# Reading a Protein Interface, One Substitution at a Time

## The Target and Its Site

The target was Prp from Clostridiaceae, a bacterial cysteine protease that trims a ribosomal protein. The binder was a minibinder of 65 residues, built mainly from helices.

The site combined two surfaces. Target helices supplied a largely nonpolar strip that included Val31, Ala35, Ala38, Leu39 and Met93, with polar Ser34, Thr42 and Asn45 along it. Target loops added aromatic Phe24, Tyr29 and Tyr97, and the acidic residues Glu26, Glu27 and Asp99. Binder helix 2 lay across much of this site, while the N-terminus, helix 1, helix 3, helix 4 and a loop reached its edges.

Each mutant below was compared with the template, meaning the best design up to that point. All structures and binding effects here are computed estimates, and only experiments could confirm them.

Target sequence: MINIVFTKKHNCFVSFNINGHAGFSEEGYDVVCSAVSALAYTFANGITEIVGANAEISICDGFLSLDLKNEAVSNIEKCQILMKTMLSGMQNMEINYGDYIKVEIEEVQ

Starting binder, the first template: NPRRAAMSPEERRAEDEQLFQAVVSLVLANARFRGEDIEAALRRQFPFWSDEHVERALDLARRLQ

Here is the predicted structure of the unmutated complex.
Amino acid sequence: MINIVFTKKHNCFVSFNINGHAGFSEEGYDVVCSAVSALAYTFANGITEIVGANAEISICDGFLSLDLKNEAVSNIEKCQILMKTMLSGMQNMEINYGDYIKVEIEEVQ
Amino acid sequence: NPRRAAMSPEERRAEDEQLFQAVVSLVLANARFRGEDIEAALRRQFPFWSDEHVERALDLARRLQ
């Protein structure tokens, strides 16, 4: 199961965390893990290279996170279209591969 | 009781192929944006893909260009 958690603070998405493995496995190939990874990298690149936001990014086996907690409010706001589009893409994958993907939104104050 | 259990084997294969094509499209877009060679990007992001999967992805990427 891949767990994907987007965090909202004051009605703005400020981070996402992706944990786990799909267990979809086809002889050492996991298209579900690959799709989640490729989508996450696409939006992380948009955040860091197009918006130019200073994101804290952590990547290791079975874990990817991006955090805007130390970024200026104006740049966090510029990232909202990217964060919302990524969420929509992950939710669409959850519809088709819901046995392997779970998407959640966490609100903090 | 998942939606996929109700699908035929052929329908499941078609859906998984569409997902593979979406993966390749995203990697290609990222590689173009970063000025990275597509094969290098595929092998970096998916180090455990077989040579067959990498070649299929490269053939698809060529058709998308």
């Amino acid at each position: 199961m891949i767990n994907i958690v987007f965090t909202k603070k004051h009605n703005c998405f400020v981070s996402f965390n992706i944990n786990g493995h799909a267990g979809f496995s086809e002889e050492g190939y996991d298209v579900v893990c690959s799709a989640v990874s490729a989508l996450a990298y696409t939006f992380a690149n948009g955040i860091t290279e197009i918006v130019g936001a200073n994101a804290e990014i952590s990547i290791c086996d079975g874990f990817l996170s991006l955090d805007l907690k130390n970024e200026a409010v104006s740049n966090i706001e510029k990232c909202q279209i990217l964060m919302k589009t990524m969420l929509s893409g992950m939710q669409n994958m959850e519809i088709n591969y819901g046995d392997y993907i779970k998407v959640e939104i966490e609100e903090v104050q | 009781n998942p939606r996929r259990a109700a699908m035929s084997p052929e329908e499941r294969r078609a859906e998984d192929e569409q997902l593979f094509q979406a993966v390749v499209s995203l990697v290609l877009a990222n590689a173009r944006f970063r000025g990275e060679d597509i094969e290098a990007a595929l092998r970096r992001q998916f180090p455990f893909w077989s040579d067959e999967h990498v070649e299929r992805a490269l053939d698809l990427a060529r058709r998308l260009q």

## Helix 2 and the N-Terminus

The first mutant carried one substitution, Arg34 to Gly, toward the end of binder helix 2. Per the model, it probably did not alter affinity for the target, so the template stayed as it was. Arg34 had hydrogen-bonded to target Asn45. Glycine has no side chain to do this, and the mutant's own contacts could not be read reliably. Perhaps that single polar contact, at the edge of the site, contributed little.

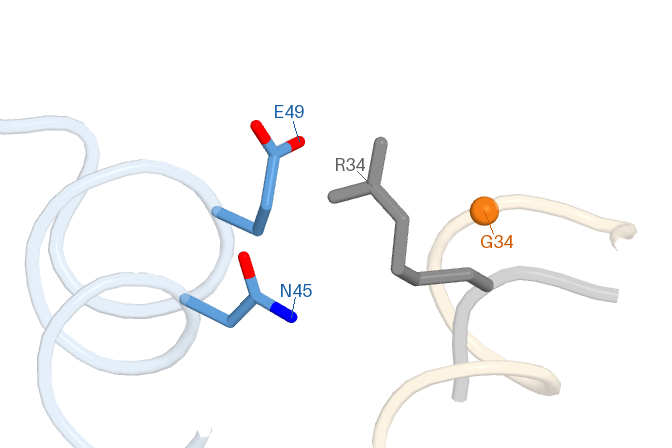
Arg34 to Gly near target Asn45 and Glu49, with the old side chain in gray, the new residue in orange and the target's residues in blue. Only one of the repeated predictions is pictured each time, with dashes for its possible hydrogen bonds; the discussion ignores those that don't recur across predictions.

The next mutant changed Ala22 to Met, in the middle of helix 2. On this prediction, the substitution would make binding stronger, and the mutant became the template. Ala22 had made no steady contact with the target, whereas Met22 packed against target Ala35. The binder's Asn1 side chain also gained a hydrogen bond to the backbone of Ile95. The likely reason is that a longer nonpolar side chain covered more of a nonpolar surface.

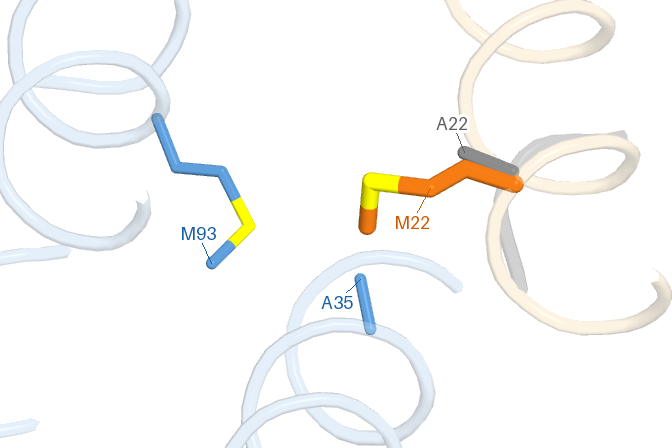
Ala22 to Met beside target Ala35 and Met93.

A triple mutant followed: Asn1 to Tyr, Leu19 to Ile and Gln45 to Met. As far as binding the target goes, the set was predicted to be detrimental, and it was not carried forward. In the template, the Asn1 side chain hydrogen-bonded to the backbone of Ile95 and Asn96, while its own backbone bonded to Asp99. Leu19 packed among Val31, Val32, Ala35, Met93 and Tyr97, and Gln45 lay against Tyr41. None of these contacts could be placed dependably in the mutant, and the three effects cannot be separated.

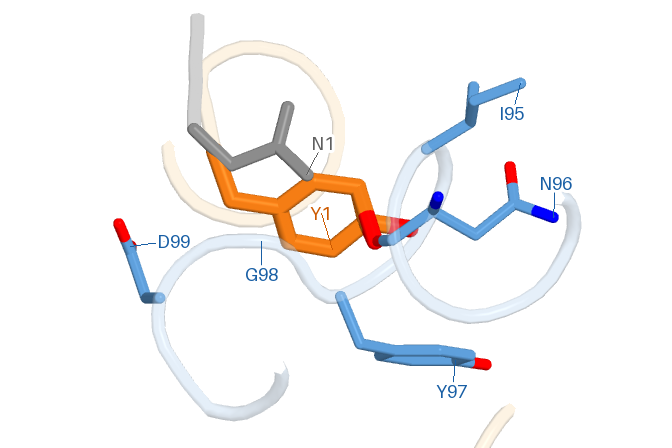
Asn1 to Tyr near target Ile95, Asn96, Tyr97, Gly98 and Asp99.

## The Helix 2 Core and Its Neighbors

Val23 to Gly was tested alone, one residue along from Met22. Per the model, this substitution probably lowers affinity for the target by a large margin, so the template was kept. Val23 had packed on target Ser34 and Ala35. Glycine removes that nonpolar side chain and also tends to loosen a helix, and either effect could account for the loss. No trustworthy arrangement was predicted for the mutant.

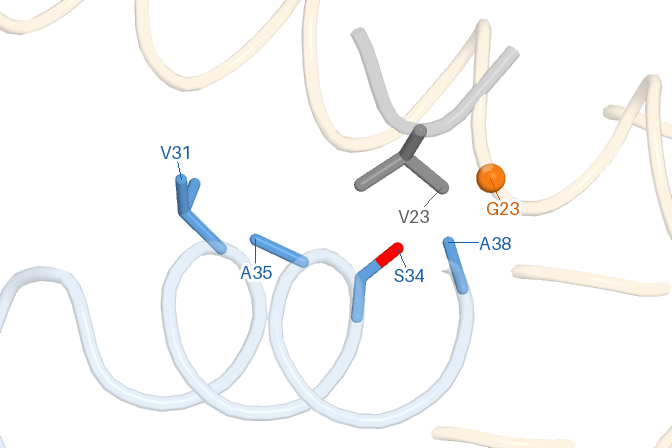
Val23 to Gly facing target Val31, Ser34, Ala35 and Ala38.

Gln45 to Gly, in helix 3, was also a single substitution. On this prediction, it would make binding much weaker, and the template did not change. Gln45 had rested against target Tyr41, a contact that glycine cannot replace. The size of the drop seems large for one lost contact. Added flexibility in helix 3 may have contributed, though the model gave no firm pose to check this against.

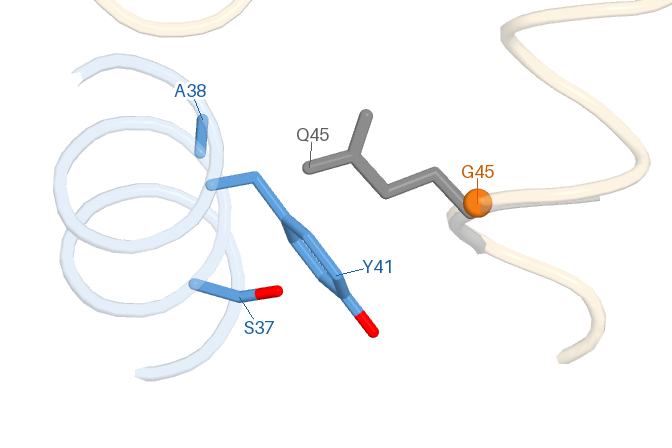
Gln45 to Gly, laid onto the earlier design's pose, near target Ser37, Ala38 and Tyr41.

Another mutant combined Arg3 to Leu, Met22 to Trp and Leu26 to Ala. As far as binding the target goes, the combination was predicted to be strongly detrimental, and it was set aside. Arg3, in helix 1, had hydrogen-bonded to target Asn96. Met22 had covered Ala35, and Leu26 had packed on Ala38, Leu39 and Thr42. The mutant therefore lost a charge, gained bulk at 22 and lost nonpolar surface at 26. Any of these could have hurt, and the mutant's interface was too uncertain to say which did.

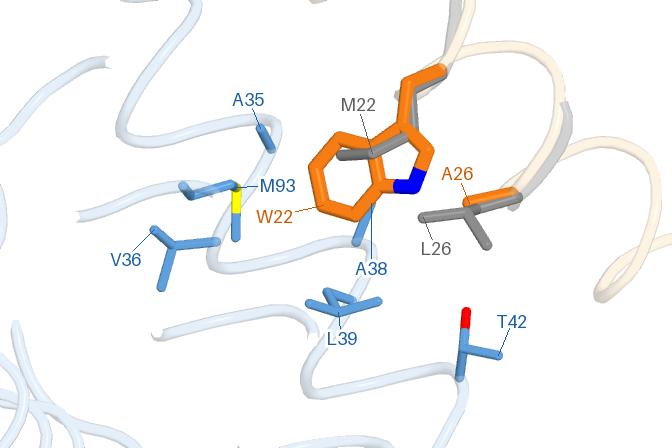
Met22 to Trp and Leu26 to Ala, laid onto the earlier design's pose, near target Ala35, Val36, Ala38, Leu39, Thr42 and Met93.

The next set was Phe20 to Ile, Arg34 to Pro and Arg56 to Leu. Per the model, the three together probably lower affinity for the target considerably, and the template remained. Phe20 had packed on target Tyr29, Arg34 had bonded to Asn45, and Arg56, in helix 4, had hydrogen-bonded to Tyr29. Proline commonly disrupts helices, which makes it one suspect. The loss of an aromatic ring at 20 is another, and the mutant does not isolate either.

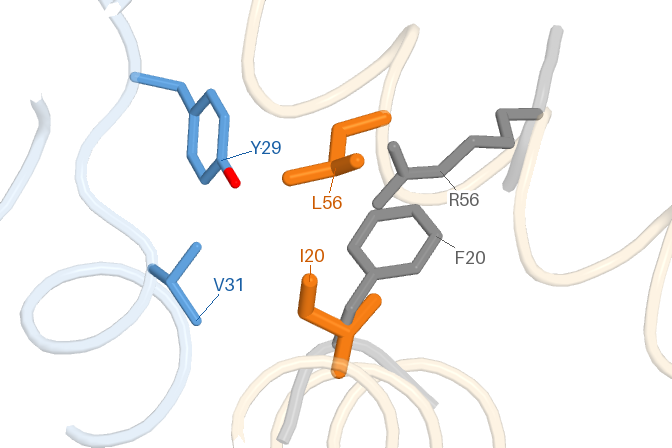
Phe20 to Ile and Arg56 to Leu near target Tyr29 and Val31.

## The Tyr29 Side and Beyond

A double mutant paired Phe33 to Tyr, in helix 2, with His53 to Ile, in helix 4. On this prediction, the pair would make binding much stronger, and it became the template. Phe33 had packed on target Glu49, while Tyr33 made only slight contact with Glu49 and Ile50. Residue 53 stayed against Tyr29 after the change. Elsewhere, binder Arg56 gained a salt bridge with Glu27, and Asn30 lost its hydrogen bond to Thr42. A nonpolar isoleucine may suit the Tyr29 ring better than histidine did, but these contacts do not fully explain so large a gain, and the credit belongs to the pair.

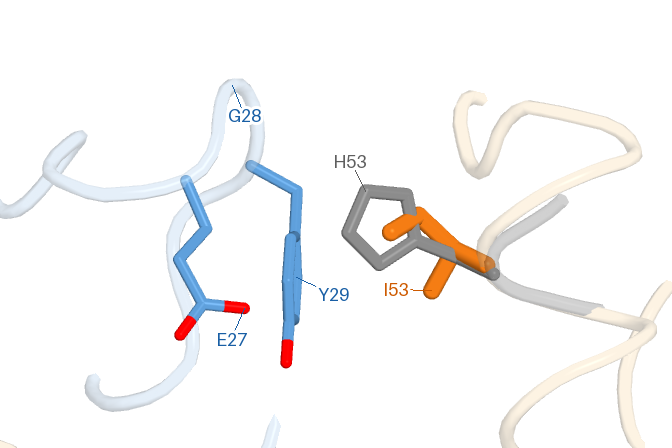
His53 to Ile near target Glu27, Gly28 and Tyr29.

Arg3 to His, Leu26 to Glu and Arg34 to Glu were then introduced together. As far as binding the target goes, this set was predicted to be strongly detrimental, and the template was retained. Arg3 had bonded to Asn96, and Leu26 had packed on Ala38, Leu39 and Thr42. Arg34 had bonded to Asn45 and formed a salt bridge with Glu49. Glutamate at 26 would put a charge against a mostly nonpolar patch, and at 34 it would set like charges near each other. Both are plausible causes, but neither was tested alone.

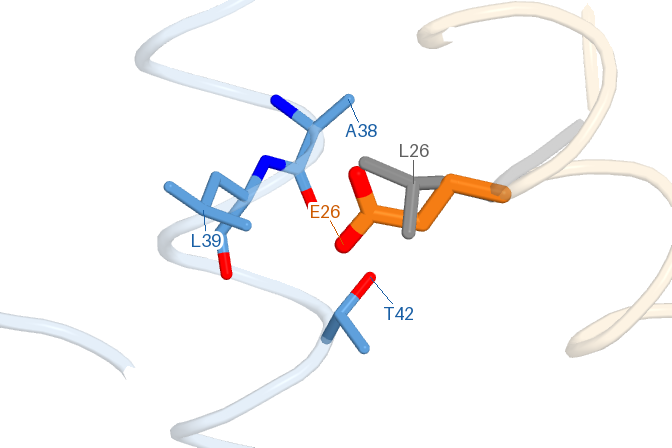
Leu26 to Glu, laid onto the earlier design's pose, near target Ala38, Leu39 and Thr42.

The following mutant combined Glu15 to Arg, Gln45 to Asp and Trp49 to Ser. Per the model, the combination probably lowers affinity for the target sharply, so it was not adopted. Glu15 had packed on Asn96 and Tyr97, with its backbone hydrogen-bonded to Tyr97. Gln45 had lain on Tyr41. Trp49, in a loop, had packed on Tyr29 and hydrogen-bonded to Ser34. Serine could not match the broad aromatic surface of tryptophan, which may be part of the loss, although the other two changes are confounded with it.

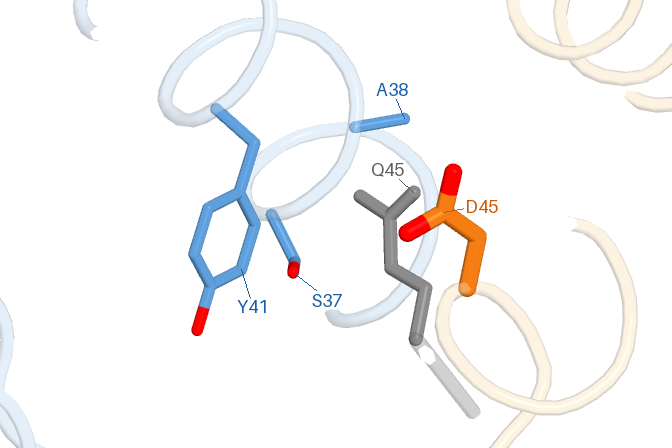
Gln45 to Asp, laid onto the earlier design's pose, near target Ser37, Ala38 and Tyr41.

## The Asn96 and Tyr97 Edge

Glu15 to Gln was examined on its own. On this prediction, the substitution would make binding stronger, and the mutant became the template. Gln15 kept every contact Glu15 had made: packing on target Asn96 and Tyr97, and the backbone hydrogen bond to Tyr97. Nearby, Arg3 exchanged its bond to Asn96 for packing on Ile95. The contacts alone do not explain the gain. Removing a negative charge near an acidic part of the target is one possibility.

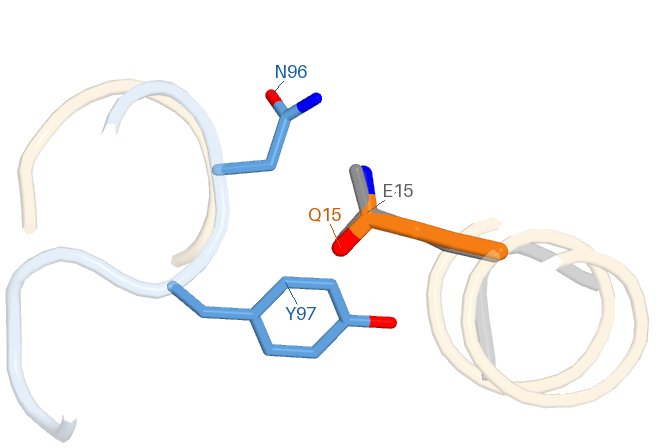
Glu15 to Gln beside target Asn96 and Tyr97.

Leu19 to Tyr and Phe46 to Leu came as a pair. As far as binding the target goes, the two together were predicted to be neutral, and the template stood. Tyr19 kept its packing on Ala35, Met93 and Tyr97 and gained a hydrogen bond to Asn96, but lost contact with Val31 and Val32. Leu46 still packed on Ser34, as Phe46 had. Backbone hydrogen bonds from Gln15 and Asp16 to Tyr97 disappeared. Gains and losses may have roughly cancelled.

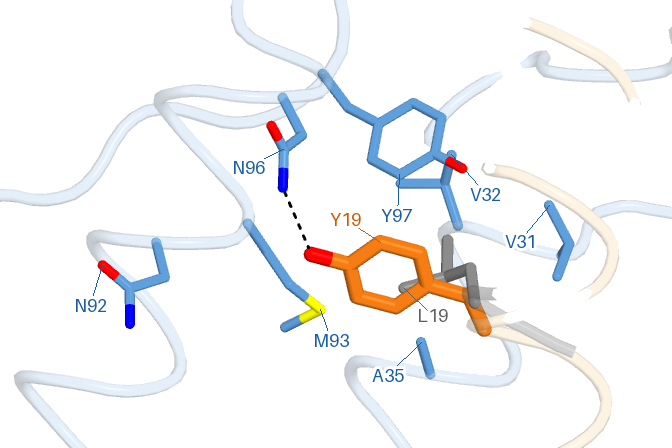
Leu19 to Tyr among target Val31, Val32, Ala35, Asn92, Met93, Asn96 and Tyr97.

Leu19 to Tyr returned in a triple mutant with Arg3 to Lys and Gln15 to Val. Per the model, this set probably boosts affinity for the target, and it became the template. Lys3 packed on Ile95 and hydrogen-bonded to Asn96. Val15 held its packing on Asn96 and Tyr97 without the backbone hydrogen bond. Tyr19 packed on Ala35, Met93, Asn96 and Tyr97 and bonded to Asn96. Gln45 also gained a hydrogen bond to Ser37. More polar contact with Asn96, with the packing around it largely kept, may explain the gain, but the three substitutions share the credit.

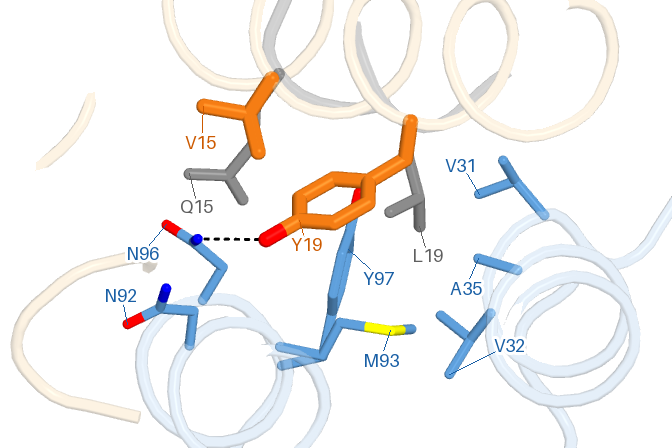
Leu19 to Tyr and Gln15 to Val near target Val31, Val32, Ala35, Asn92, Met93, Asn96 and Tyr97.

## Along Helix 2 Again

Met22 to Phe put an aromatic ring at the center of helix 2. On this prediction, the substitution would make binding weaker, and the template held. Met22 had packed on both Ala35 and Leu39, while Phe22 kept only Leu39. Around it, Tyr19 lost Ala35, Leu26 lost Thr42, and Gln45 lost its bond to Ser37. The rigid ring probably fitted this spot less well than flexible methionine.

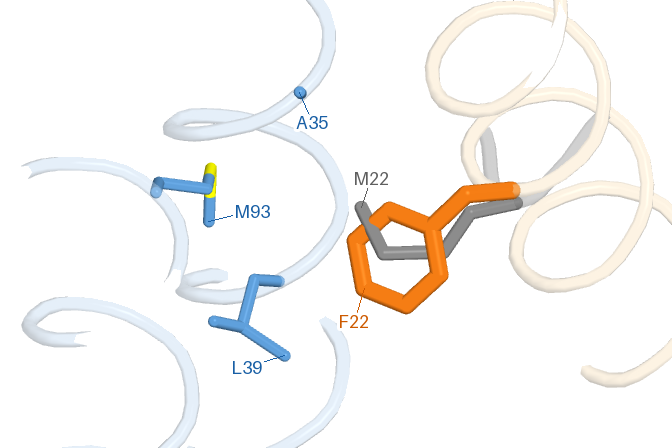
Met22 to Phe near target Ala35, Leu39 and Met93.

Asn1 to Val and Tyr19 to Glu were made together. As far as binding the target goes, the pair was predicted to be strongly detrimental, and it was dropped. Asn1 had bonded to the backbone of Ile95 and Asn96 through its side chain, and to Asp99 through its own backbone. Tyr19 had packed on four target residues and bonded to Asn96. Valine cannot form the side-chain hydrogen bonds, and glutamate brings charge to a partly nonpolar pocket, so both changes are suspect.

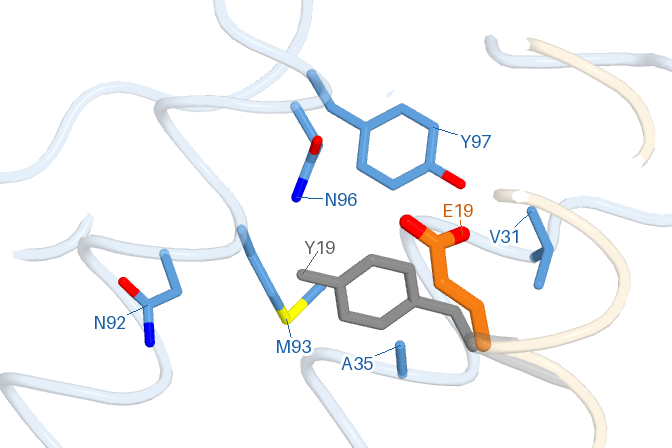
Tyr19 to Glu, laid onto the earlier design's pose, near target Val31, Ala35, Asn92, Met93, Asn96 and Tyr97.

Phe20 to Lys was a single substitution on the side of helix 2 facing Tyr29. Per the model, it probably lowers affinity for the target, so the template was unchanged. Lys20 still packed on Tyr29 and also touched Val31. However, the salt bridge from Arg4 to Glu26 and the hydrogen bond from Trp49 to Ser34 were both lost. Losing the aromatic ring beside Tyr29 may have mattered more than the added contact.

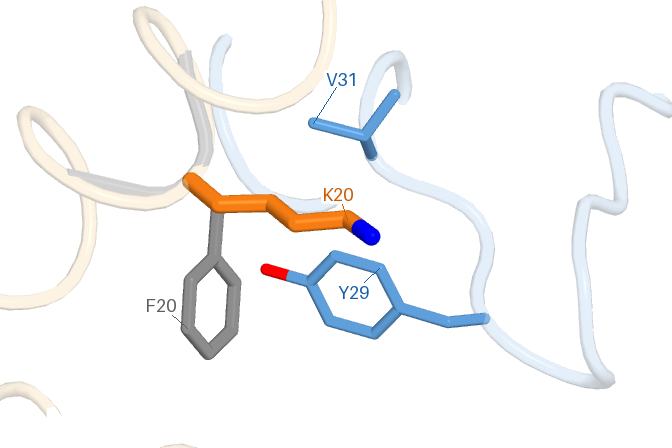
Phe20 to Lys near target Tyr29 and Val31.

Asn30 to His was tried alone, farther along the helix. On this prediction, the substitution would make binding no different, and the template was kept. Asn30 had hydrogen-bonded to target Asn45. His30 kept that bond, added one to Glu49 and packed on Asn45. Why the extra contacts brought no predicted benefit is not clear from the structure.

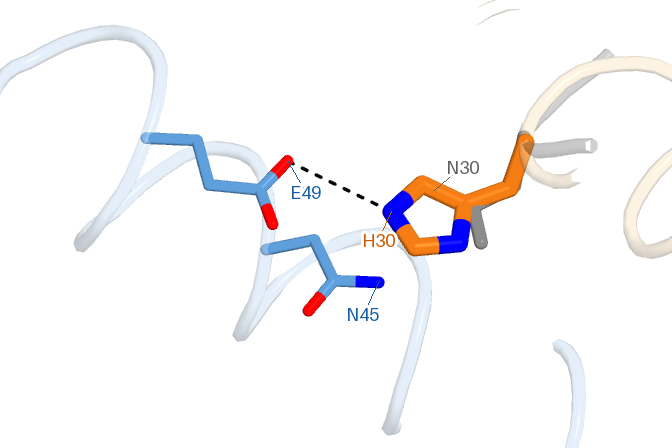
Asn30 to His near target Asn45 and Glu49.

Asp16 to Phe, in helix 2, was joined with Ile53 to Phe, in helix 4. As far as binding the target goes, the pair was predicted to be strongly detrimental, and the template was not replaced. Asp16 had packed on Phe24 and hydrogen-bonded to Tyr97, despite sitting close to the like charge of Glu26. Ile53 had packed on Tyr29. Phenylalanine at 16 cannot make the side-chain hydrogen bond, which may have outweighed any relief from repulsion, but the bulkier residue at 53 could equally be responsible.

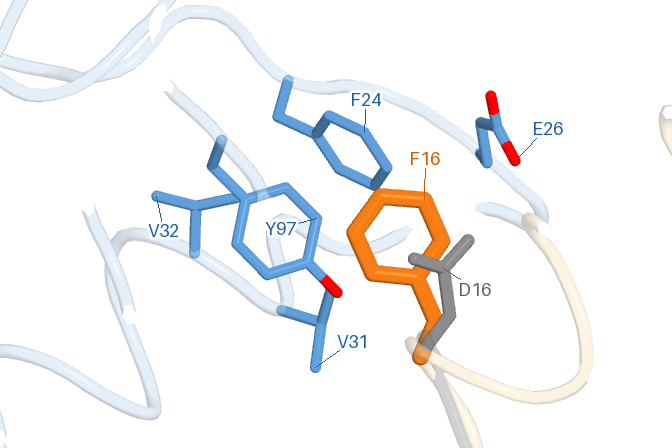
Asp16 to Phe, laid onto the earlier design's pose, near target Phe24, Glu26, Val31, Val32 and Tyr97.

The overall best was therefore the mutant that brought in Lys3, Val15 and Tyr19, on top of Met22, Tyr33 and Ile53. Its binding was predicted to be far stronger than that of the starting design.

Final binder: NPKRAAMSPEERRAVDEQYFQMVVSLVLANARYRGEDIEAALRRQFPFWSDEIVERALDLARRLQ

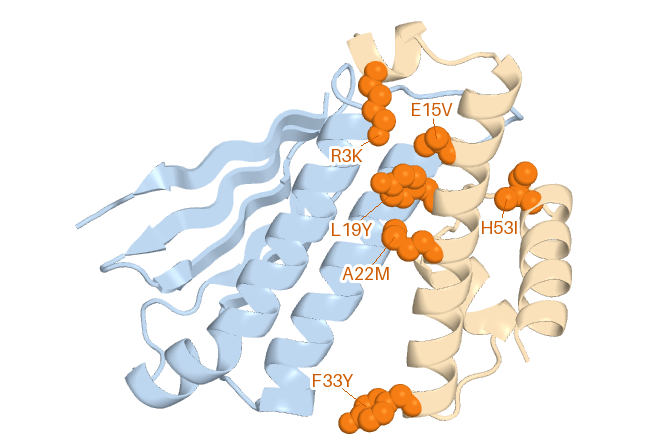
The whole final complex, with the target in pale blue, the binder in pale orange and the side chains that differ from the start shown as orange spheres.

## What This Target Wants from a Binder

The predictions favor a helix that lays nonpolar side chains along the target's Val31 to Thr42 strip. The clearest evidence comes from single substitutions. Position 22 favored methionine over alanine or phenylalanine, and position 23 needed a real side chain such as valine. Leu26 appears to belong to the same core, since alanine and glutamate there appeared only in mutants that fared far worse, though always with other changes.

Near Tyr29, the predictions favor an aromatic residue at 20, where lysine alone was worse. Isoleucine at 53 and tryptophan at 49 also look suitable, but the evidence for them comes from combined substitutions.

At the Asn96 and Tyr97 edge, position 15 favored an uncharged side chain: glutamine improved on glutamate by itself, and valine did well in a set. Tyrosine at 19 and lysine at 3 can pair packing with a hydrogen bond to Asn96, although neither was isolated. Asn1 is best left in place on present evidence, as both replacements came in weaker mutants.

Gln45 deserves to be kept, because glycine there was costly on its own. Positions 30 and 34 look more tolerant: histidine at 30 and glycine at 34 changed little, though proline and glutamate at 34 both appeared in poor combinations. In general, the predictions advise against glycine at packed helix positions, oversized rings at 22, and negative charge placed in the nonpolar strip or beside the target's own acidic residues.